# Mutations in a minibinder against a Woesearchaeota helix-turn-helix protein

Target sequence: MGQRDIIDFLKRSRSKWFNASEIASKLNLSVGSVLACLRRLRKSKLIDFRSQMTKAGMVYKNVFVYKFRKPK

Starting binder (89 residues): HSPFSVIIKGKDGKVILKLKAKKEDKEAKKALKIGKKIAKLLIKAIDDPNVPFDPEKIEKLVKKELGDAPFTLTIEEDSKGIKIKIEKD

Co-folded model of the target and the binder:
Amino acid sequence: MGQRDIIDFLKRSRSKWFNASEIASKLNLSVGSVLACLRRLRKSKLIDFRSQMTKAGMVYKNVFVYKFRKPK
Amino acid sequence: HSPFSVIIKGKDGKVILKLKAKKEDKEAKKALKIGKKIAKLLIKAIDDPNVPFDPEKIEKLVKKELGDAPFTLTIEEDSKGIKIKIEKD
Repeated sequence: MGQRDIIDFLKRSRSKWFNASEIASKLNLSVGSVLACLRRLRKSKLIDFRSQMTKAGMVYKNVFVYKFRKPK
Repeated sequence: HSPFSVIIKGKDGKVILKLKAKKEDKEAKKALKIGKKIAKLLIKAIDDPNVPFDPEKIEKLVKKELGDAPFTLTIEEDSKGIKIKIEKD
């Protein structure tokens, strides 16, 4: 159920990038469940992925965003 | 504090490595070392369909190699392929 809901949500907004918290909030799912599903969807090449990690001083800031991948 | 930039691209079974750094600088040698290690990981993921690309492994490698230095690491994976960019200040 969760994986299907996530891909359908991304497909409805196929031009927009979302982080896991935004997806979890929109679908009323836990962030952990969303992250697990996104990992499977990314490995299956069904979604696009972008990350940015910045280190400034002793602090890491890390952002992950996901988007529906158009079928070939 | 010598800046460098490393870009690694993977598409259609090929990997391209691009560097911007002063060649005589020890930071240029570090940039090449990091770039080669990332390219090797990317080649492995491209060559074996059972070994998917793992962005967390790239993050761990960059953290290890750059230590306390400030940096930005960008990873993109889409239908055009994989692009990894490191910018060190």

The target was a helix-turn-helix type 11 domain-containing protein from Candidatus Woesearchaeota, possibly a single domain of it. The site comprised a strand running from D48 to A56, nearby Y60, N62 and F64, and the helical residues R42 and K43. Binder strand 3 paired with the target strand through the backbones of F71, L73, I75 and E77, while binder helix 2 lay alongside, presenting P55, E59 and K63.

All structures and outcomes were computed by a predictive model, and none was measured. Each step mutated the incumbent, the best design up to that point, and was compared with it.

## 1. K63L/D68A/E76D

K63L/D68A/E76D was predicted to destabilize the complex severely. Binder K63 had rested against target M53 and Y60, loop residue D68 had only grazed target K55 and G57, and E76 had formed a salt bridge with target R50. The shorter aspartate may reach R50 less easily, but the variant could not be docked with confidence, so the cause remained open.

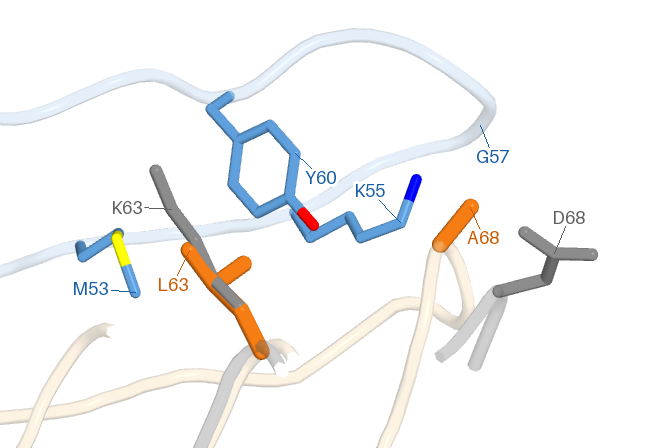
K63L and D68A overlaid on the incumbent's pose near target M53, K55, G57 and Y60, with old side chains in gray, new ones in orange and target residues in blue. Here and below, any dashes link polar atoms that lie close in one sampled model; the text counts only contacts that most of the models share.

## 2. K63I/F71Q

K63I/F71Q ranked far worse. Binder I63 made no stable target contact. In strand 3, Q71 kept the backbone pairing with target K55 and added a hydrogen bond to that residue's backbone, but lost the phenyl ring's packing against M53, K55 and Y60. Binder P55 also left target R42, and E59 left M53. New contacts from binder T74 to target R50 and from E76 to W17 apparently could not offset the lost nonpolar packing.

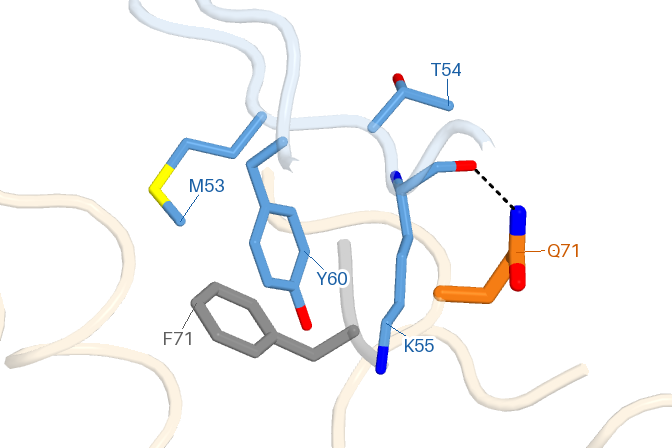
Binder F71Q beside target M53, T54, K55 and Y60.

## 3. K20P/L61K/T72S

With K20P/L61K/T72S, predicted binding was greatly reduced, and no reliable complex emerged. Of these binder residues, only T72 had consistently touched the target, at Q52. A proline in strand 2 and a charge replacing a leucine in helix 2 could both disturb the binder's own fold, although neither was tested alone.

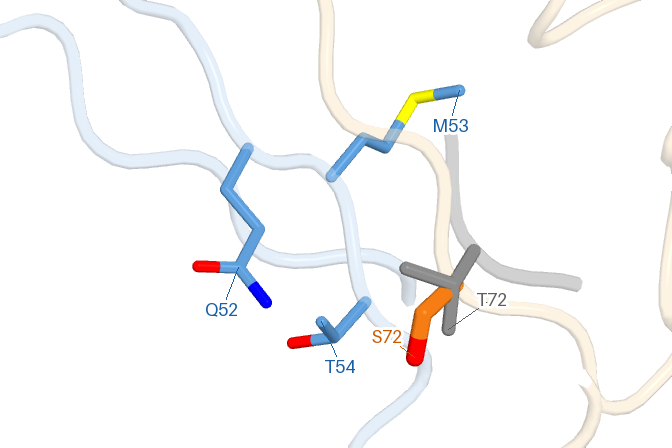
Binder T72S with target Q52, M53 and T54.

## 4. P52K/E59V/T72S

The model judged P52K/E59V/T72S much less likely to bind and gave it no dependable placement. Binder loop residue P52 had lain against target K43, so a lysine there might bring like charges together. Valine could not reproduce the hydrogen bond from binder E59 to target N62, and serine lacked the methyl group of T72, which had adjoined target Q52.

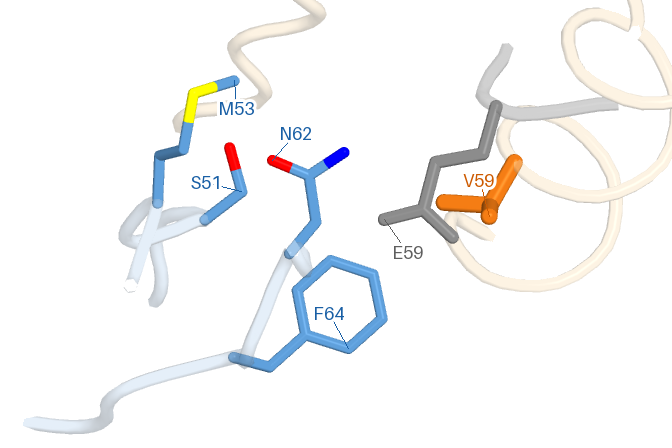
Binder E59V among target S51, M53, N62 and F64.

## 5. K63Q/I75T

K63Q/I75T was expected to reduce affinity. Binder Q63 still met target M53 but no longer Y60. In strand 3, T75 kept its backbone pairing and gained a hydrogen bond with target S51, while giving up the isoleucine's contact with F49. Binder F71, L73 and E77 also lost their packing on target Y60, M53 and F49, respectively. Although binder G67 gained a hydrogen bond to target K55, and E77 a salt bridge to K45, polar contacts seemed a poor exchange for this packing.

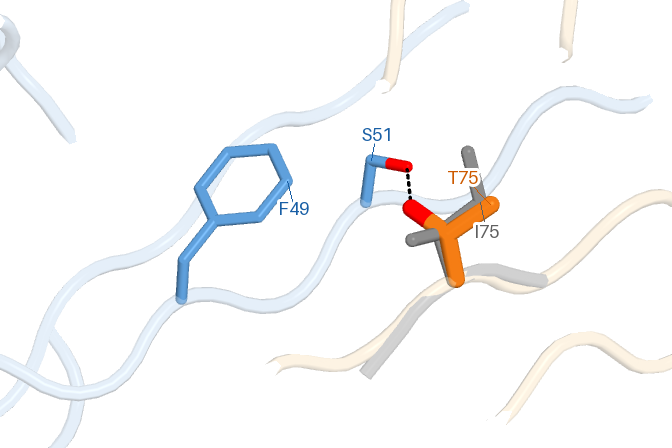
Binder I75T next to target F49 and S51.

## 6. P55A/L73F/I75K

Predicted binding fell sharply for P55A/L73F/I75K, leaving the binder's position uncertain. Binder P55 had nestled against target R42 and F49, L73 against M53, and I75 against F49. The variant shrank the first side chain, enlarged the second and charged the third, any of which could have spoiled the fit.

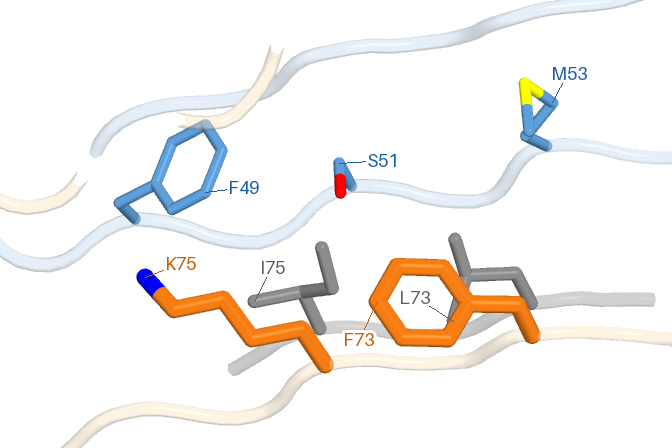
L73F and I75K superimposed on the incumbent's pose, with target F49, S51 and M53.

## 7. D68G/E76D/E77K

D68G/E76D/E77K ranked far below the incumbent and yielded no trustworthy binding mode. Binder D68 had been peripheral, but E76 and E77 had formed salt bridges with target R50 and R42, respectively. Shortening one acid and reversing the other's charge plausibly suited this basic surface poorly.

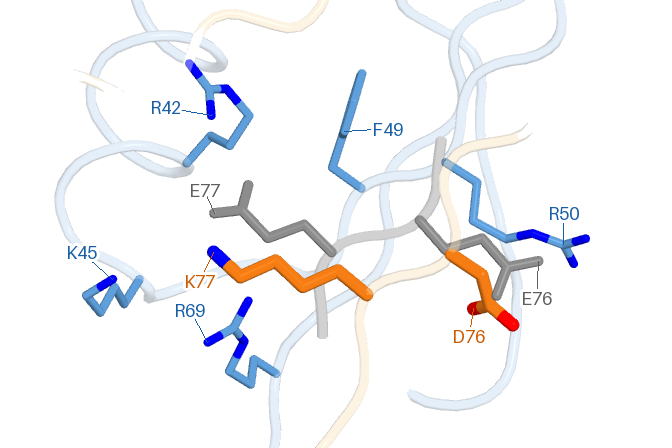
E77K and E76D overlaid on the incumbent's pose, with target R42, K45, F49, R50 and R69.

## 8. K14W/P52K/E59V

A large loss of affinity was predicted for K14W/P52K/E59V, which could not be placed reliably. Binder K14, in strand 2, had made no lasting target contact. The other mutations recurred from step 4, again replacing the proline beside target K43 and the hydrogen-bond partner of target N62. The similar result cast suspicion on that pair without separating its members.

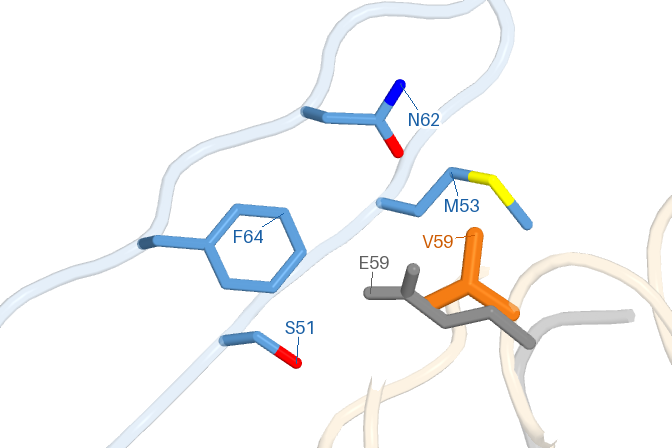
Binder E59V with target S51, M53, N62 and F64.

## 9. L73E/D78G

L73E/D78G was predicted to be strongly destabilizing, and its docking was unresolved. Binder L73 had both paired with and packed against target M53, whose nonpolar side chain is an unlikely partner for a carboxylate. Glycine removed the binder side chain that had touched target D48 and may also have loosened the end of strand 3.

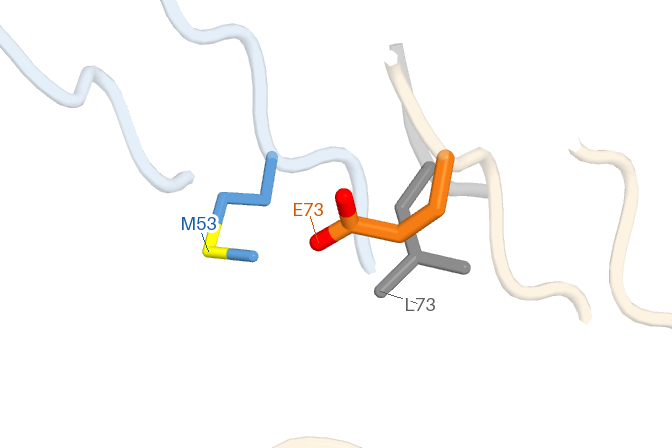
L73E superimposed on the incumbent's pose beside target M53.

## 10. E59R/E76H

The model ranked E59R/E76H much worse. Binder R59 retained the hydrogen bond to target N62 and the contact with F64, but no longer packed against M53. H76 touched target W17 and lost the glutamate's packing and salt bridge with R50. Both mutations also made the binder more positive, probably a liability opposite so many lysines and arginines.

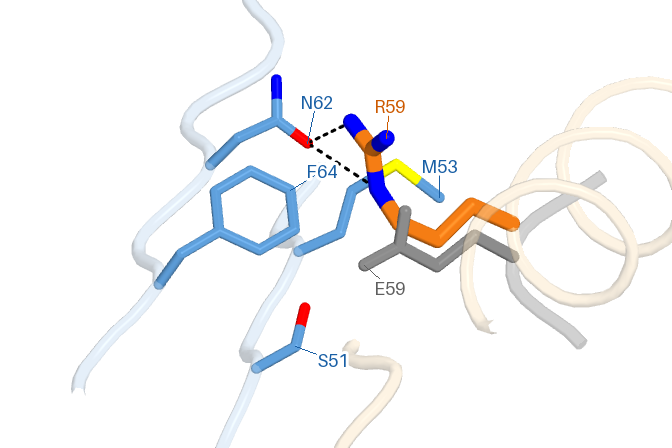
Binder E59R among target S51, M53, N62 and F64.

## 11. K63F/F71L

For K63F/F71L, predicted binding was markedly reduced. Binder F63 lay against target M53 and K55 instead of M53 and Y60. L71 preserved only the backbone pairing with target K55, losing the ring's side-chain contacts. As in step 2, neither position reached Y60, suggesting that shape and reach mattered here beyond hydrophobicity alone.

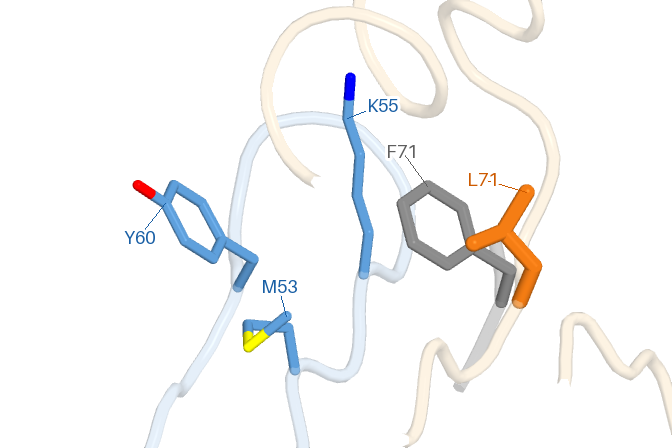
Binder F71L with target M53, K55 and Y60.

## 12. E59V/L66F

E59V/L66F was less likely to bind, by the model. Binder V59 still packed against target M53 and F64 but lacked the hydrogen bond to N62, a plausible source of the decline. Position 66 in helix 2 stayed out of steady contact, and new packing of binder V62 on target M53 and of I75 on S51 did not rescue the design. Since this variant still docked, the larger losses in steps 4 and 8 probably also involved P52K or the other accompanying mutations.

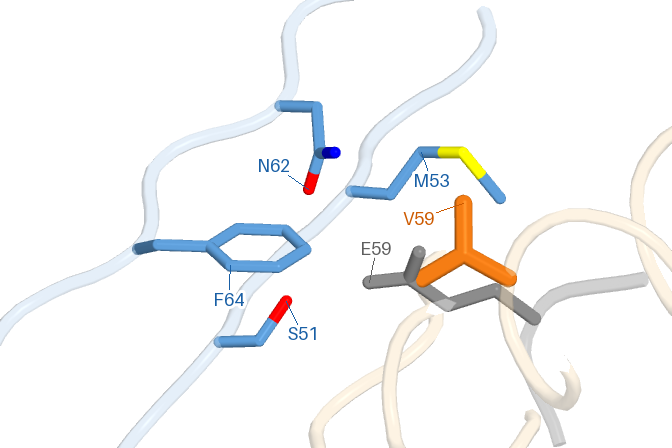
Binder E59V facing target S51, M53, N62 and F64.

## 13. D47K/E59Q/P70D

D47K/E59Q/P70D was predicted to stabilize the complex and became the incumbent. Binder Q59 kept the glutamate's contacts with target M53, F64 and N62, and position 47 in helix 1 remained without a stable target contact. Whereas loop residue P70 had only brushed target K55, D70 formed a salt bridge with it, packed against K55 and A56, and hydrogen-bonded to the G57 backbone. The backbone of binder D68 also bonded to target K55, though L73 lost its packing on M53. The new network around D70 was the likeliest explanation, but no variant isolated it.

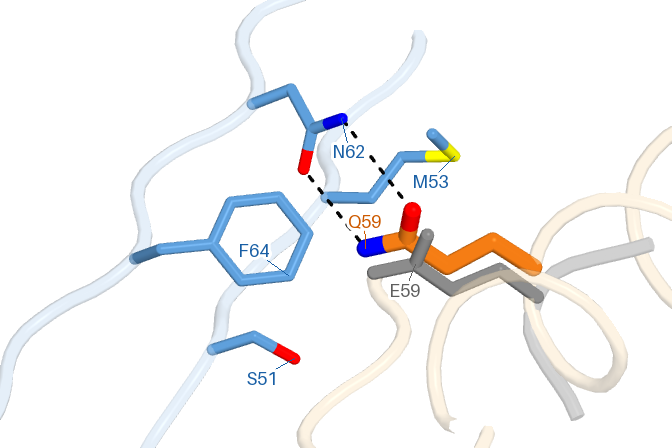
Binder E59Q with target S51, M53, N62 and F64.

## 14. G10M/T74I

G10M/T74I was expected to enhance affinity further, and both mutations were carried forward with those of step 13. Binder T74 had made only glancing contact with target S51 and Q52, whereas I74 packed against Q52. Isoleucine offers more nonpolar surface while keeping the β-branching that suits a strand. M10, in strand 1, had no steady target contact, though an effect through the binder's fold could not be excluded.

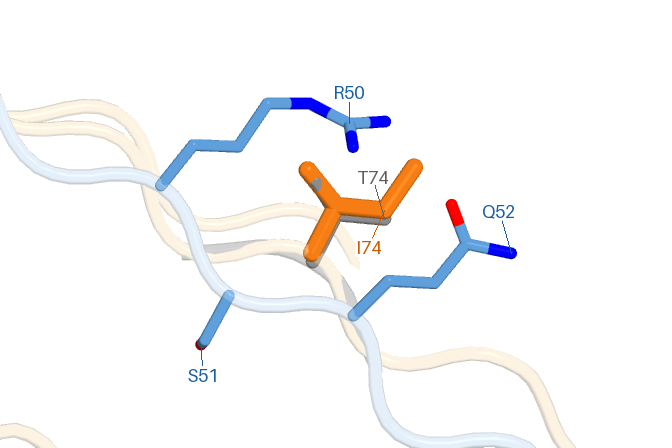
Binder T74I alongside target R50, S51 and Q52.

## 15. F53W/I75K/D78Q

F53W/I75K/D78Q ranked far worse than the new incumbent, with no credible docked arrangement. Binder loop residue F53 had bonded to target R42 through its backbone, and D78 had touched target D48. As in step 6, lysine replaced the binder isoleucine that covered target F49, a plausible but unproven common cause.

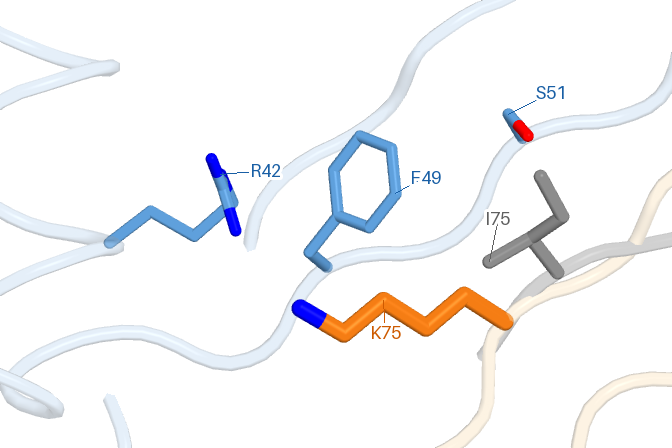
I75K overlaid on the incumbent's pose near target R42, F49 and S51.

## 16. P55V/Q59Y/L73K

P55V/Q59Y/L73K greatly weakened predicted binding. Binder V55 kept target F49 but lost R42. Y59 packed against target M53 and N62, giving up the N62 hydrogen bond and the F64 contact. K73 touched target M53 but lost the backbone pairing with it. Binder K63 and F71 both left target Y60, and F71 also left M53, suggesting that the disruption had spread across the interface.

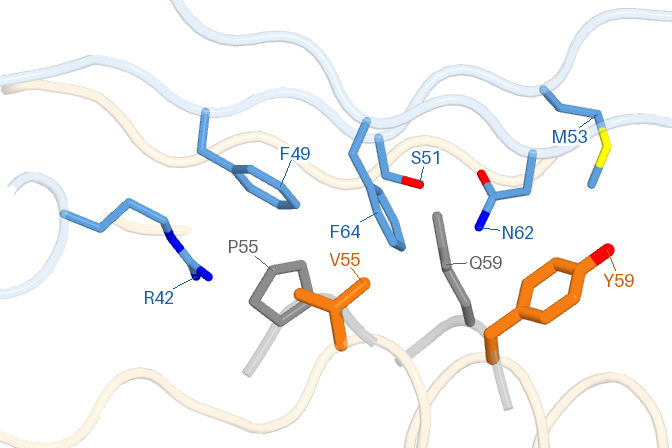
Binder Q59Y and P55V with target R42, F49, S51, M53, N62 and F64.

## The final design and what the predictions favored

The best design was that of step 14, G10M/D47K/E59Q/P70D/T74I relative to the start. It ranked better than the starting binder, and its interface was predicted with confidence.

Final sequence: HSPFSVIIKMKDGKVILKLKAKKEDKEAKKALKIGKKIAKLLIKAIKDPNVPFDPEKIQKLVKKELGDADFTLIIEEDSKGIKIKIEKD

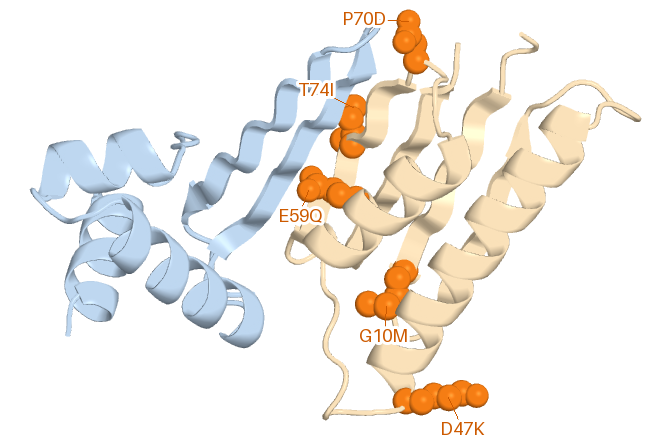
The final complex, with the target in pale blue, the binder in pale orange and side chains that differ from the start as orange spheres.

Because every step combined mutations, preferences at single positions were inferences. The predictions favored an intact strand pairing, from binder positions 71, 73, 75 and 77 to target K55, M53, S51 and F49. Beside it, they favored aromatic F71 and the long side chain of K63 over target M53 and Y60, nonpolar I75 and P55 against F49, and leucine at 73. Binder position 59 was best served by glutamine or glutamate, which could pack against target M53 and F64 while hydrogen-bonding to N62. The preferred designs set acidic D70, E76 and E77 against target K55, R50 and R42, and I74 against Q52.

The model disfavored variants that placed charges at binder positions 73 or 75, put lysine at 52, shortened or removed the acids at 76 and 77, or traded packing on target F49, M53 and Y60 for polar contacts.